# Mutations in a minibinder against a Bdellovibrionales thioesterase

The target was a thioesterase from Bdellovibrionales.

Target sequence: MTEIFKNRIQIKFHQADPAGIMYFAQIFTLAHDSFELFIQKAGFTWTEWFQENKYLIPIRHAESDFQRPFLAGQFYEIEVTVAHFSTSSFQMQYTFKKNDVIHAVVKMIHTCLDKSSFQKINLPEDIKTRLSPFLKET

Starting binder sequence: MKLVDRYETPEYVDAFYILRAKSGRDYNVDIAYDKKKKHLAASIHPADGNEVEPLAKFEVNGEQSSAFDKALRTFEKVIN

The predicted pose of the binder on its target:
Amino acid sequence: MTEIFKNRIQIKFHQADPAGIMYFAQIFTLAHDSFELFIQKAGFTWTEWFQENKYLIPIRHAESDFQRPFLAGQFYEIEVTVAHFSTSSFQMQYTFKKNDVIHAVVKMIHTCLDKSSFQKINLPEDIKTRLSPFLKET
Amino acid sequence: MKLVDRYETPEYVDAFYILRAKSGRDYNVDIAYDKKKKHLAASIHPADGNEVEPLAKFEVNGEQSSAFDKALRTFEKVIN
């Protein structure tokens, strides 16, 4: 049974255009804010992941599919799941909802690299073990 | 009760209300109405927080004005 981490966010004034609709690119910041909470739920500390990590874990791909607008001042739920593991990477999925209606789906691919060589490495076991409970079922 | 904002297309309505309880506390109501399915889904949260779980949810099938009225009346009972 897949665990789903959920977060609730409010669209801030500075994230919207003059019509009160969120500027599209802000969705990646919102998704990454939820990622930072998610890794702590998964058992990493913020410092462990971002400052003391034994690896480099850049995001090499990000995409968003927008189905409904986001309004300034309003609240949206973000469901965070792991979509899939590959040899050196994991893909995160962020489903933005209100009243079970999808407003957007964001996907991000994180790739693990050796810090000194910048070469891809196999996905570390600590990452795989701690993220596996959130892996979508096939 | 106060309509805060509304976004409407030919396919749907997203509407946002503030309801004030007899206690004076404010609540945010989020309503999504699907015009094709004639289906309303709504939720209510305290205005002074960001709790993931709503205080209550409501769903109904029906014509738009009737469905909205039912949702708002239901949530007024929930908070009072």

All structures and binding effects described here were predicted by computation rather than measured experimentally.

## Y12L, A42E and E51L

The binder mutant Y12L/A42E/E51L underperformed the starting design in silico by a wide margin. Binder Y12, on strand 2, had rested against target R68, whereas A42 and E51 only grazed target N99 and R8, respectively. The mutant could not be placed reliably on the target. Losing an aromatic ring beside arginine was one plausible cause.

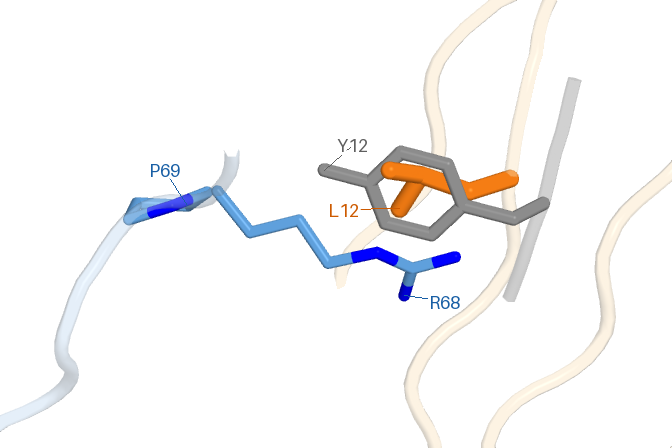
Y12L near target R68 and P69, with the old side chain in gray, the new one in orange and target residues in blue. These views use one predicted model apiece and draw its polar contacts as dashes; only those that persist from model to model count as bonds in the text.

## Y12Q, F16K and A41R

Y12Q, F16K and A41R were together predicted to be severely damaging, and no dependable complex emerged. Besides removing the ring at binder position 12, they replaced F16, which had lain against target L71, Q74 and K98. A lysine there might have been repelled by K98. Binder A41 had made only marginal contact with target N99.

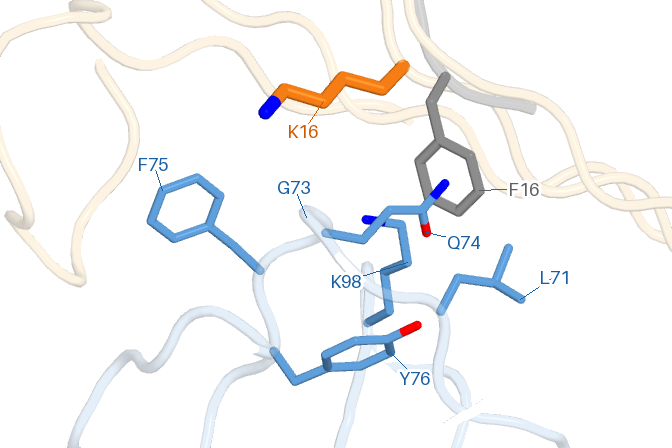
F16K with target L71, Q74, Y76 and K98.

## Y12A and I31A

Combining Y12A with I31A was predicted to diminish binding greatly, leaving the binding mode uncertain. Alanine offered little to replace the packing of binder Y12 on target R68. Binder I31, on strand 3, had scarcely reached target N99, but shortening it might have weakened the binder's own fold.

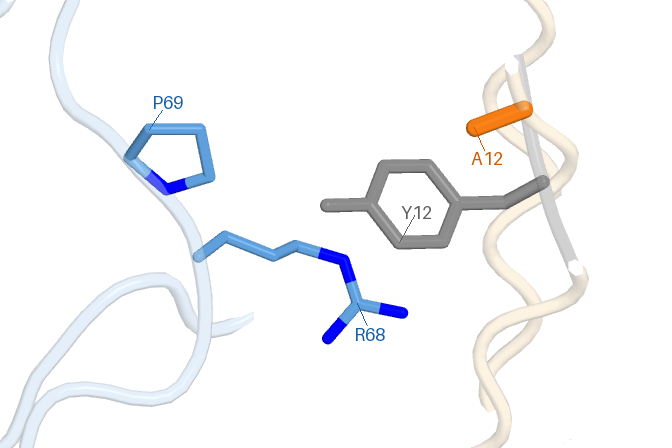
Y12A beside target R68 and P69.

## F16L, N28D and A42G

The F16L/N28D/A42G mutant underperformed in silico and gave no trustworthy complex. Leucine kept binder position 16 hydrophobic but lacked the flat face that had met target L71, Q74 and K98. Binder N28 and A42 had only brushed target F75 and N99, respectively, although a glycine could have loosened strand 4.

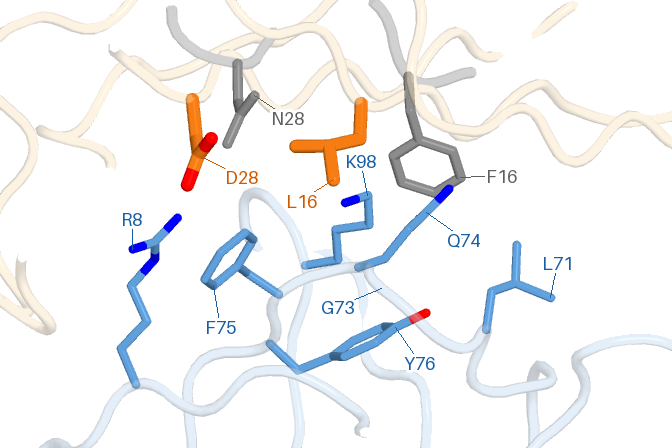
F16L and N28D with target R8, L71, Q74, F75 and K98.

## Y7E, H45L and V52F

A large loss of binding was predicted for Y7E, H45L and V52F. Binder Y7, on strand 1, had covered target I21, P69 and L71, a nonpolar patch likely to suit glutamate poorly. Binder H45, on strand 4, had leaned on target R8, and the loop residue V52 on target K6 and N7. Without a well-defined complex, the three effects could not be separated.

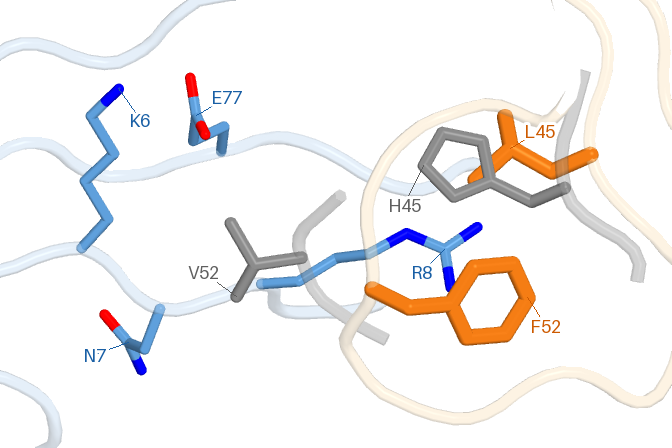
V52F and H45L near target K6, N7, R8 and E77.

## Y7F and Y12E

The pair Y7F and Y12E was predicted to be highly damaging, and its placement on the target was unresolved. Phenylalanine removed only a hydroxyl from binder position 7. Glutamate at position 12 could in principle have paired with target R68, but the result suggested that opposite charge might not substitute for a ring. The starting design remained the running best.

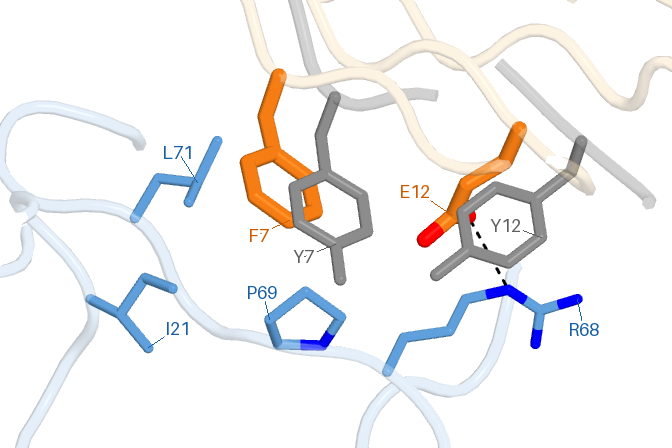
Y7F and Y12E with target I21, R68, P69 and L71.

## F16H and D30V

With F16H and D30V, the binder fell far short of the running best in silico and had no reliable orientation. Binder D30, on strand 3, had packed against target K98, formed a salt bridge with it and made a backbone hydrogen bond to target N99. Valine removed that charge, while histidine put a smaller, more polar ring at position 16. Either could have disturbed the contacts around K98.

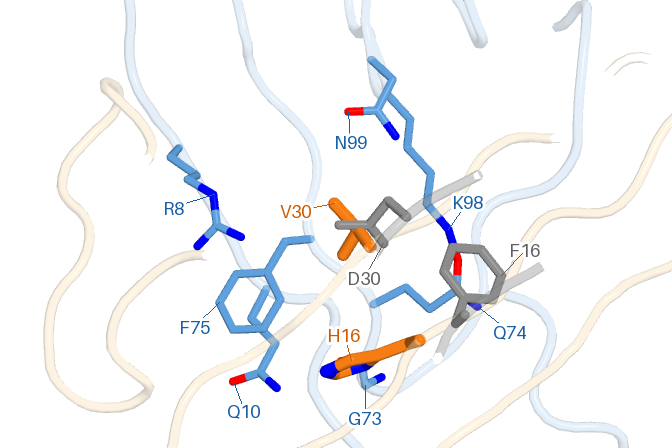
D30V and F16H near target Q74, F75, K98 and N99.

## V4T, D5A and F16Y

The V4T/D5A/F16Y mutant outperformed the starting design in silico and became the running best. Binder Y16 kept the packing on target L71, Q74 and K98, and added both packing and a hydrogen bond with target Y76. On strand 1, T4 hydrogen-bonded to target Q74, which valine had hardly reached. Binder A5 packed against the same glutamine, whereas D5 had only skimmed target L71. Adding hydroxyls while preserving side-chain shape may have helped, but no mutation was tested alone.

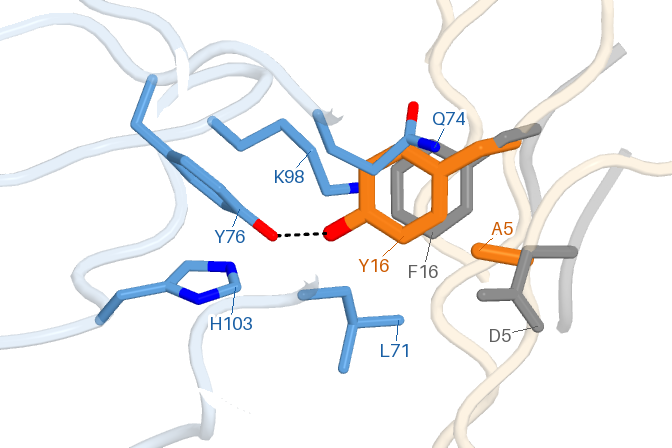
F16Y and D5A with target L71, Q74, Y76 and K98.

## Y16E, I31F and N50Y

Y16E, I31F and N50Y were predicted to diminish binding relative to the new running best. Binder E16 packed against and hydrogen-bonded to target Q74 but gave up L71, Y76 and K98. The backbone hydrogen bond that binder I31 had by then formed with target K98 also disappeared.

In the binder's loop, Y50 hydrogen-bonded to target Q10 and K12 and packed on Q10 and F75, and binder K57 gained a salt bridge to target D100. These additions apparently did not compensate for the losses around K98.

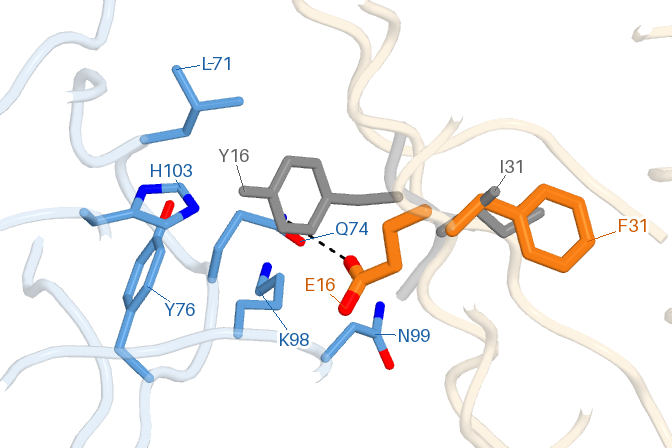
Y16E and I31F with target L71, Q74, Y76, K98 and N99.

## Y7W and A32N

Y7W with A32N was predicted to be advantageous, and both mutations were carried forward. In the preceding running best, binder Y7 had packed only on target P69; the larger tryptophan spanned I21, P69 and L71, a good chemical match for this nonpolar patch. On strand 3, N32 turned glancing contacts into hydrogen bonds with target K98 and N99 and packing on V101. Binder S43 lost its backbone hydrogen bond to target N99. Either mutation, or both, could have produced the gain.

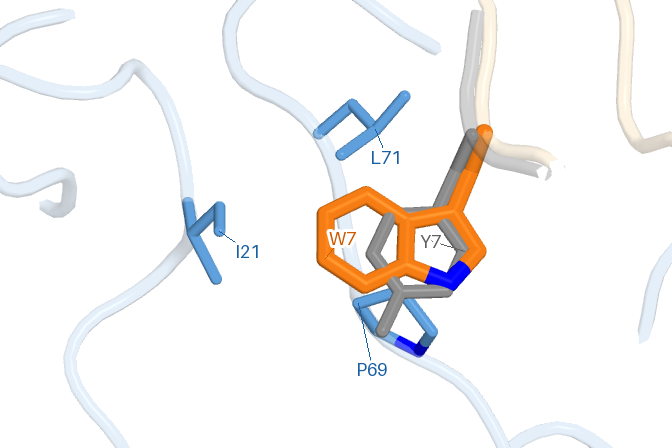
Y7W beside target I21, P69 and L71.

## Y16R, H45V and N50Y

The Y16R/H45V/N50Y mutant underperformed the running best heavily in silico, with no credible arrangement on the target. Binder Y16 had been hydrogen-bonded to target Y76 and K98, and arginine replaced its ring with a positive charge near that lysine. H45V also removed the ring beside target R8, while binder N50 had been only peripheral.

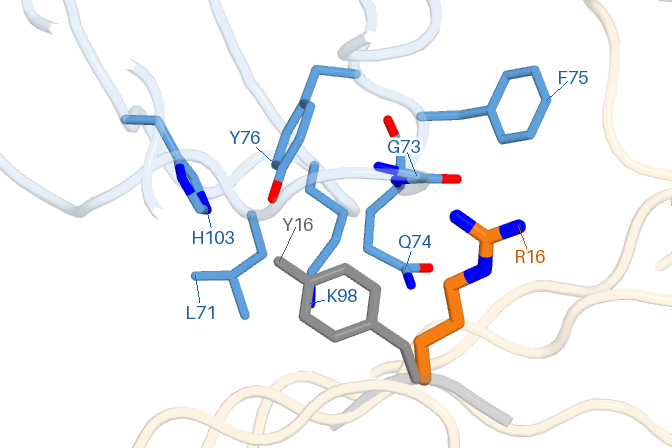
Y16R, laid onto the earlier design's pose, with target L71, Q74, Y76 and K98.

## I31T, H45F and N50D

Predicted binding diminished with I31T, H45F and N50D. Binder F45 still packed on target R8, but T31 lost the backbone hydrogen bond to target K98, and D50 made no lasting contact. Elsewhere, binder Y16 lost its contacts with target Y76. Binder D30 exchanged its backbone hydrogen bond to target N99 for packing on that residue and a salt bridge to K98, while binder A41 gained a backbone hydrogen bond to N99. The pattern suggested a less favorable seating of the binder's strands.

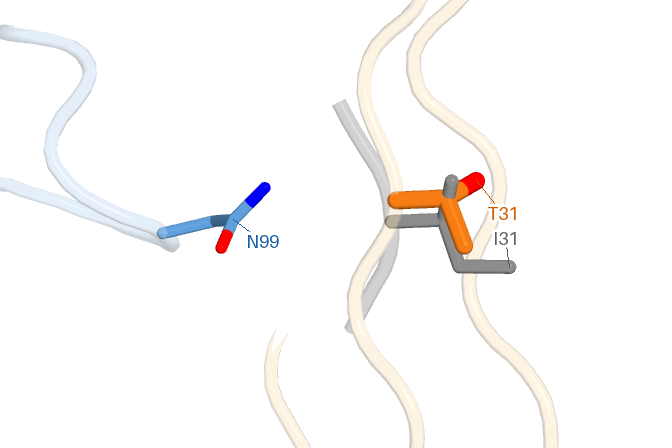
I31T near target N99.

## D14Y, H45F and V52R

D14Y, H45F and V52R were predicted to be strongly damaging, and the complex was poorly defined. Binder D14, on strand 2, had formed salt bridges with target R68 and K98, which tyrosine could not maintain. V52R brought a positive charge close to target K6 and R8. Since F45 had retained its packing in the previous mutant, the two charge changes were the likelier causes.

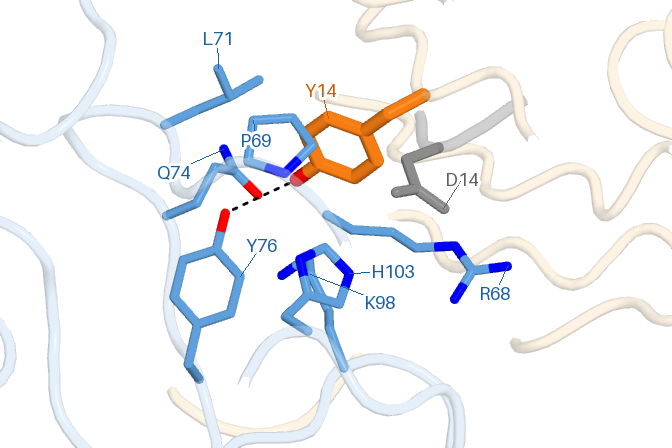
D14Y with target R68, P69, L71 and K98.

## Y16R, H45L and V52F

The combination of Y16R, H45L and V52F greatly underperformed in silico, again without a convincing complex. It removed the binder rings that had met target Y76 and R8, and enlarged the side chain beside target K6 and N7. Each mutation had already appeared in a poorly performing mutant, but never alone.

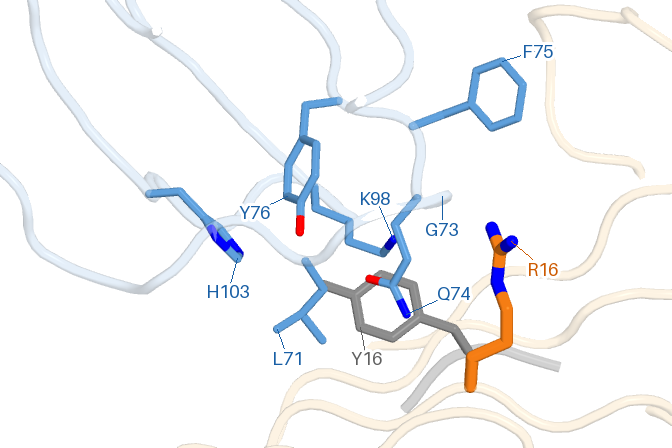
Y16R near target L71, Q74, Y76 and K98.

## T4D, Y16K and D30F

Introducing T4D, Y16K and D30F was predicted to diminish binding sharply and left the binder's position in doubt. Binder T4 had hydrogen-bonded to target Q74, and both Y16 and D30 had packed on target K98. Adding a lysine and removing an aspartate so near K98 probably made the local charge unfavorable.

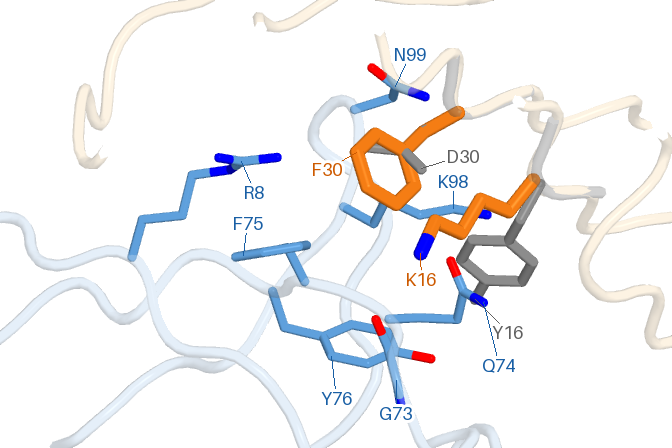
Y16K and D30F, laid onto the earlier design's pose, with target Q74, Y76, K98 and N99.

## A5G, R6H and A15D

A5G, R6H and A15D together were predicted to boost binding, making this mutant the running best. Binder D15, on strand 2, formed a backbone hydrogen bond to target K98, which alanine had only grazed, and added negative charge nearby. Binder G5 gave up the packing on target Q74, while T4 gained a backbone hydrogen bond to it, perhaps because glycine let strand 1 adjust. Binder H6, like R6, hardly touched target L71.

Binder W7 lost its packing on target L71, and N32 its hydrogen bond to target K98. With gains and losses mixed, the contacts did not fully explain the improvement.

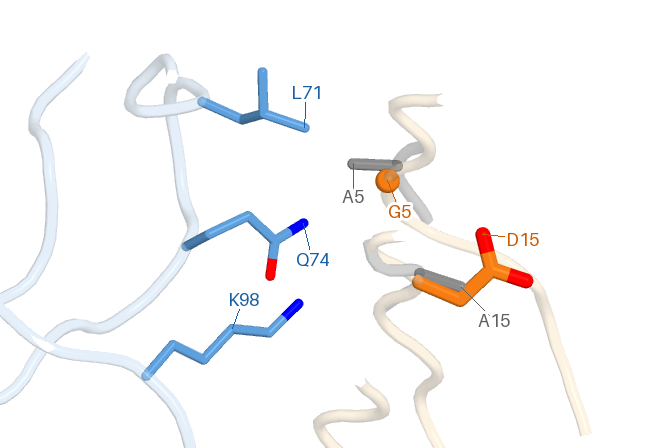
A5G and A15D with target L71, Q74 and K98.

## N50S and V52A

The loop mutations N50S and V52A were predicted to be damaging. Binder A52 no longer packed on target K6 and N7 and merely brushed R8, while S50 lost the faint contacts with target R8 and F75. Binder S43 regained a backbone hydrogen bond to target N99, which apparently did not offset the reduced loop packing.

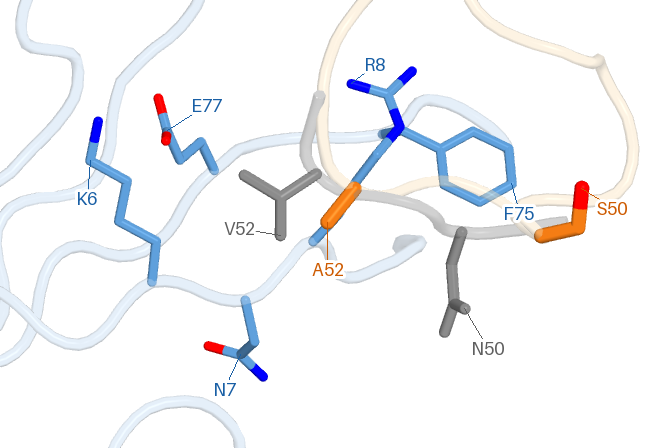
V52A and N50S near target K6, N7, R8 and F75.

## D30K, N50V and E51L

The D30K/N50V/E51L mutant underperformed the running best by a large margin in silico, and no secure placement was found. Binder N50 and E51 had lain at the fringe of the interface, near target R8, whereas D30 had directly engaged target K98 and N99. Reversing its charge beside K98 was a plausible cause, although the loop mutations may have contributed.

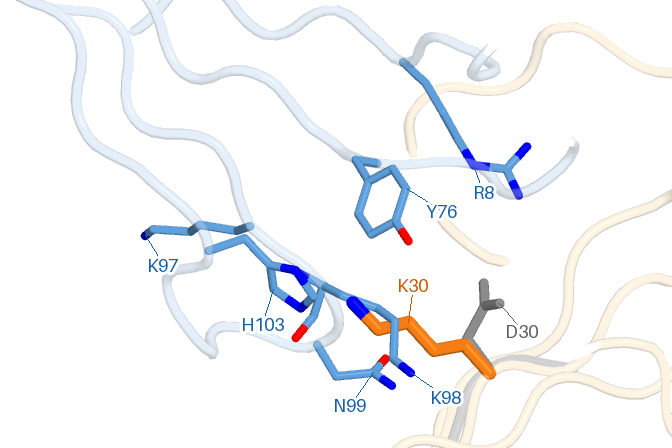
D30K, laid onto the earlier design's pose, with target R8, K97, K98 and N99.

## Final design

The best design overall carried V4T, D5G, R6H, Y7W, A15D, F16Y and A32N. It far outperformed the starting design in silico, and its interface was predicted with confidence.

Final binder sequence: MKLTGHWETPEYVDDYYILRAKSGRDYNVDINYDKKKKHLAASIHPADGNEVEPLAKFEVNGEQSSAFDKALRTFEKVIN

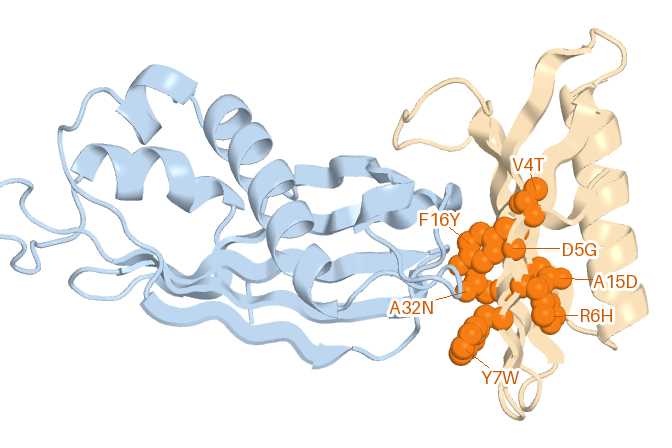
The final complex, with the target in pale blue, the binder in pale orange and side chains that differ from the start as orange spheres.

## What the predictions favored

The predicted interface centered on target K98 and N99. Binder D14 formed salt bridges to target K98 and R68, D15 and I31 made backbone hydrogen bonds to K98, and D30 packed on K98 while making a backbone hydrogen bond to N99. The predictions favored aspartates at binder positions 14, 15 and 30, isoleucine at 31, and small polar residues, N32 and S43, to hydrogen-bond with target N99.

Aromatic binder residues supplied much of the packing: W7 on target I21 and P69, Y12 on R68, and Y16 on L71, Q74, Y76 and K98, with a hydrogen bond to Y76. At the edges, the favored binder residues were T4 for hydrogen bonding to target Q74, H45 against target R8, and the compact V52 against target K6 and N7.

The predictions disfavored nonaromatic residues at binder position 12, departures from tyrosine or phenylalanine at 16, and loss of the aspartates at 14 and 30. Mutants that added positive charge near target K98, or enlarged or shortened binder V52, also fared poorly. Because every mutant combined several mutations, these preferences remained inferences.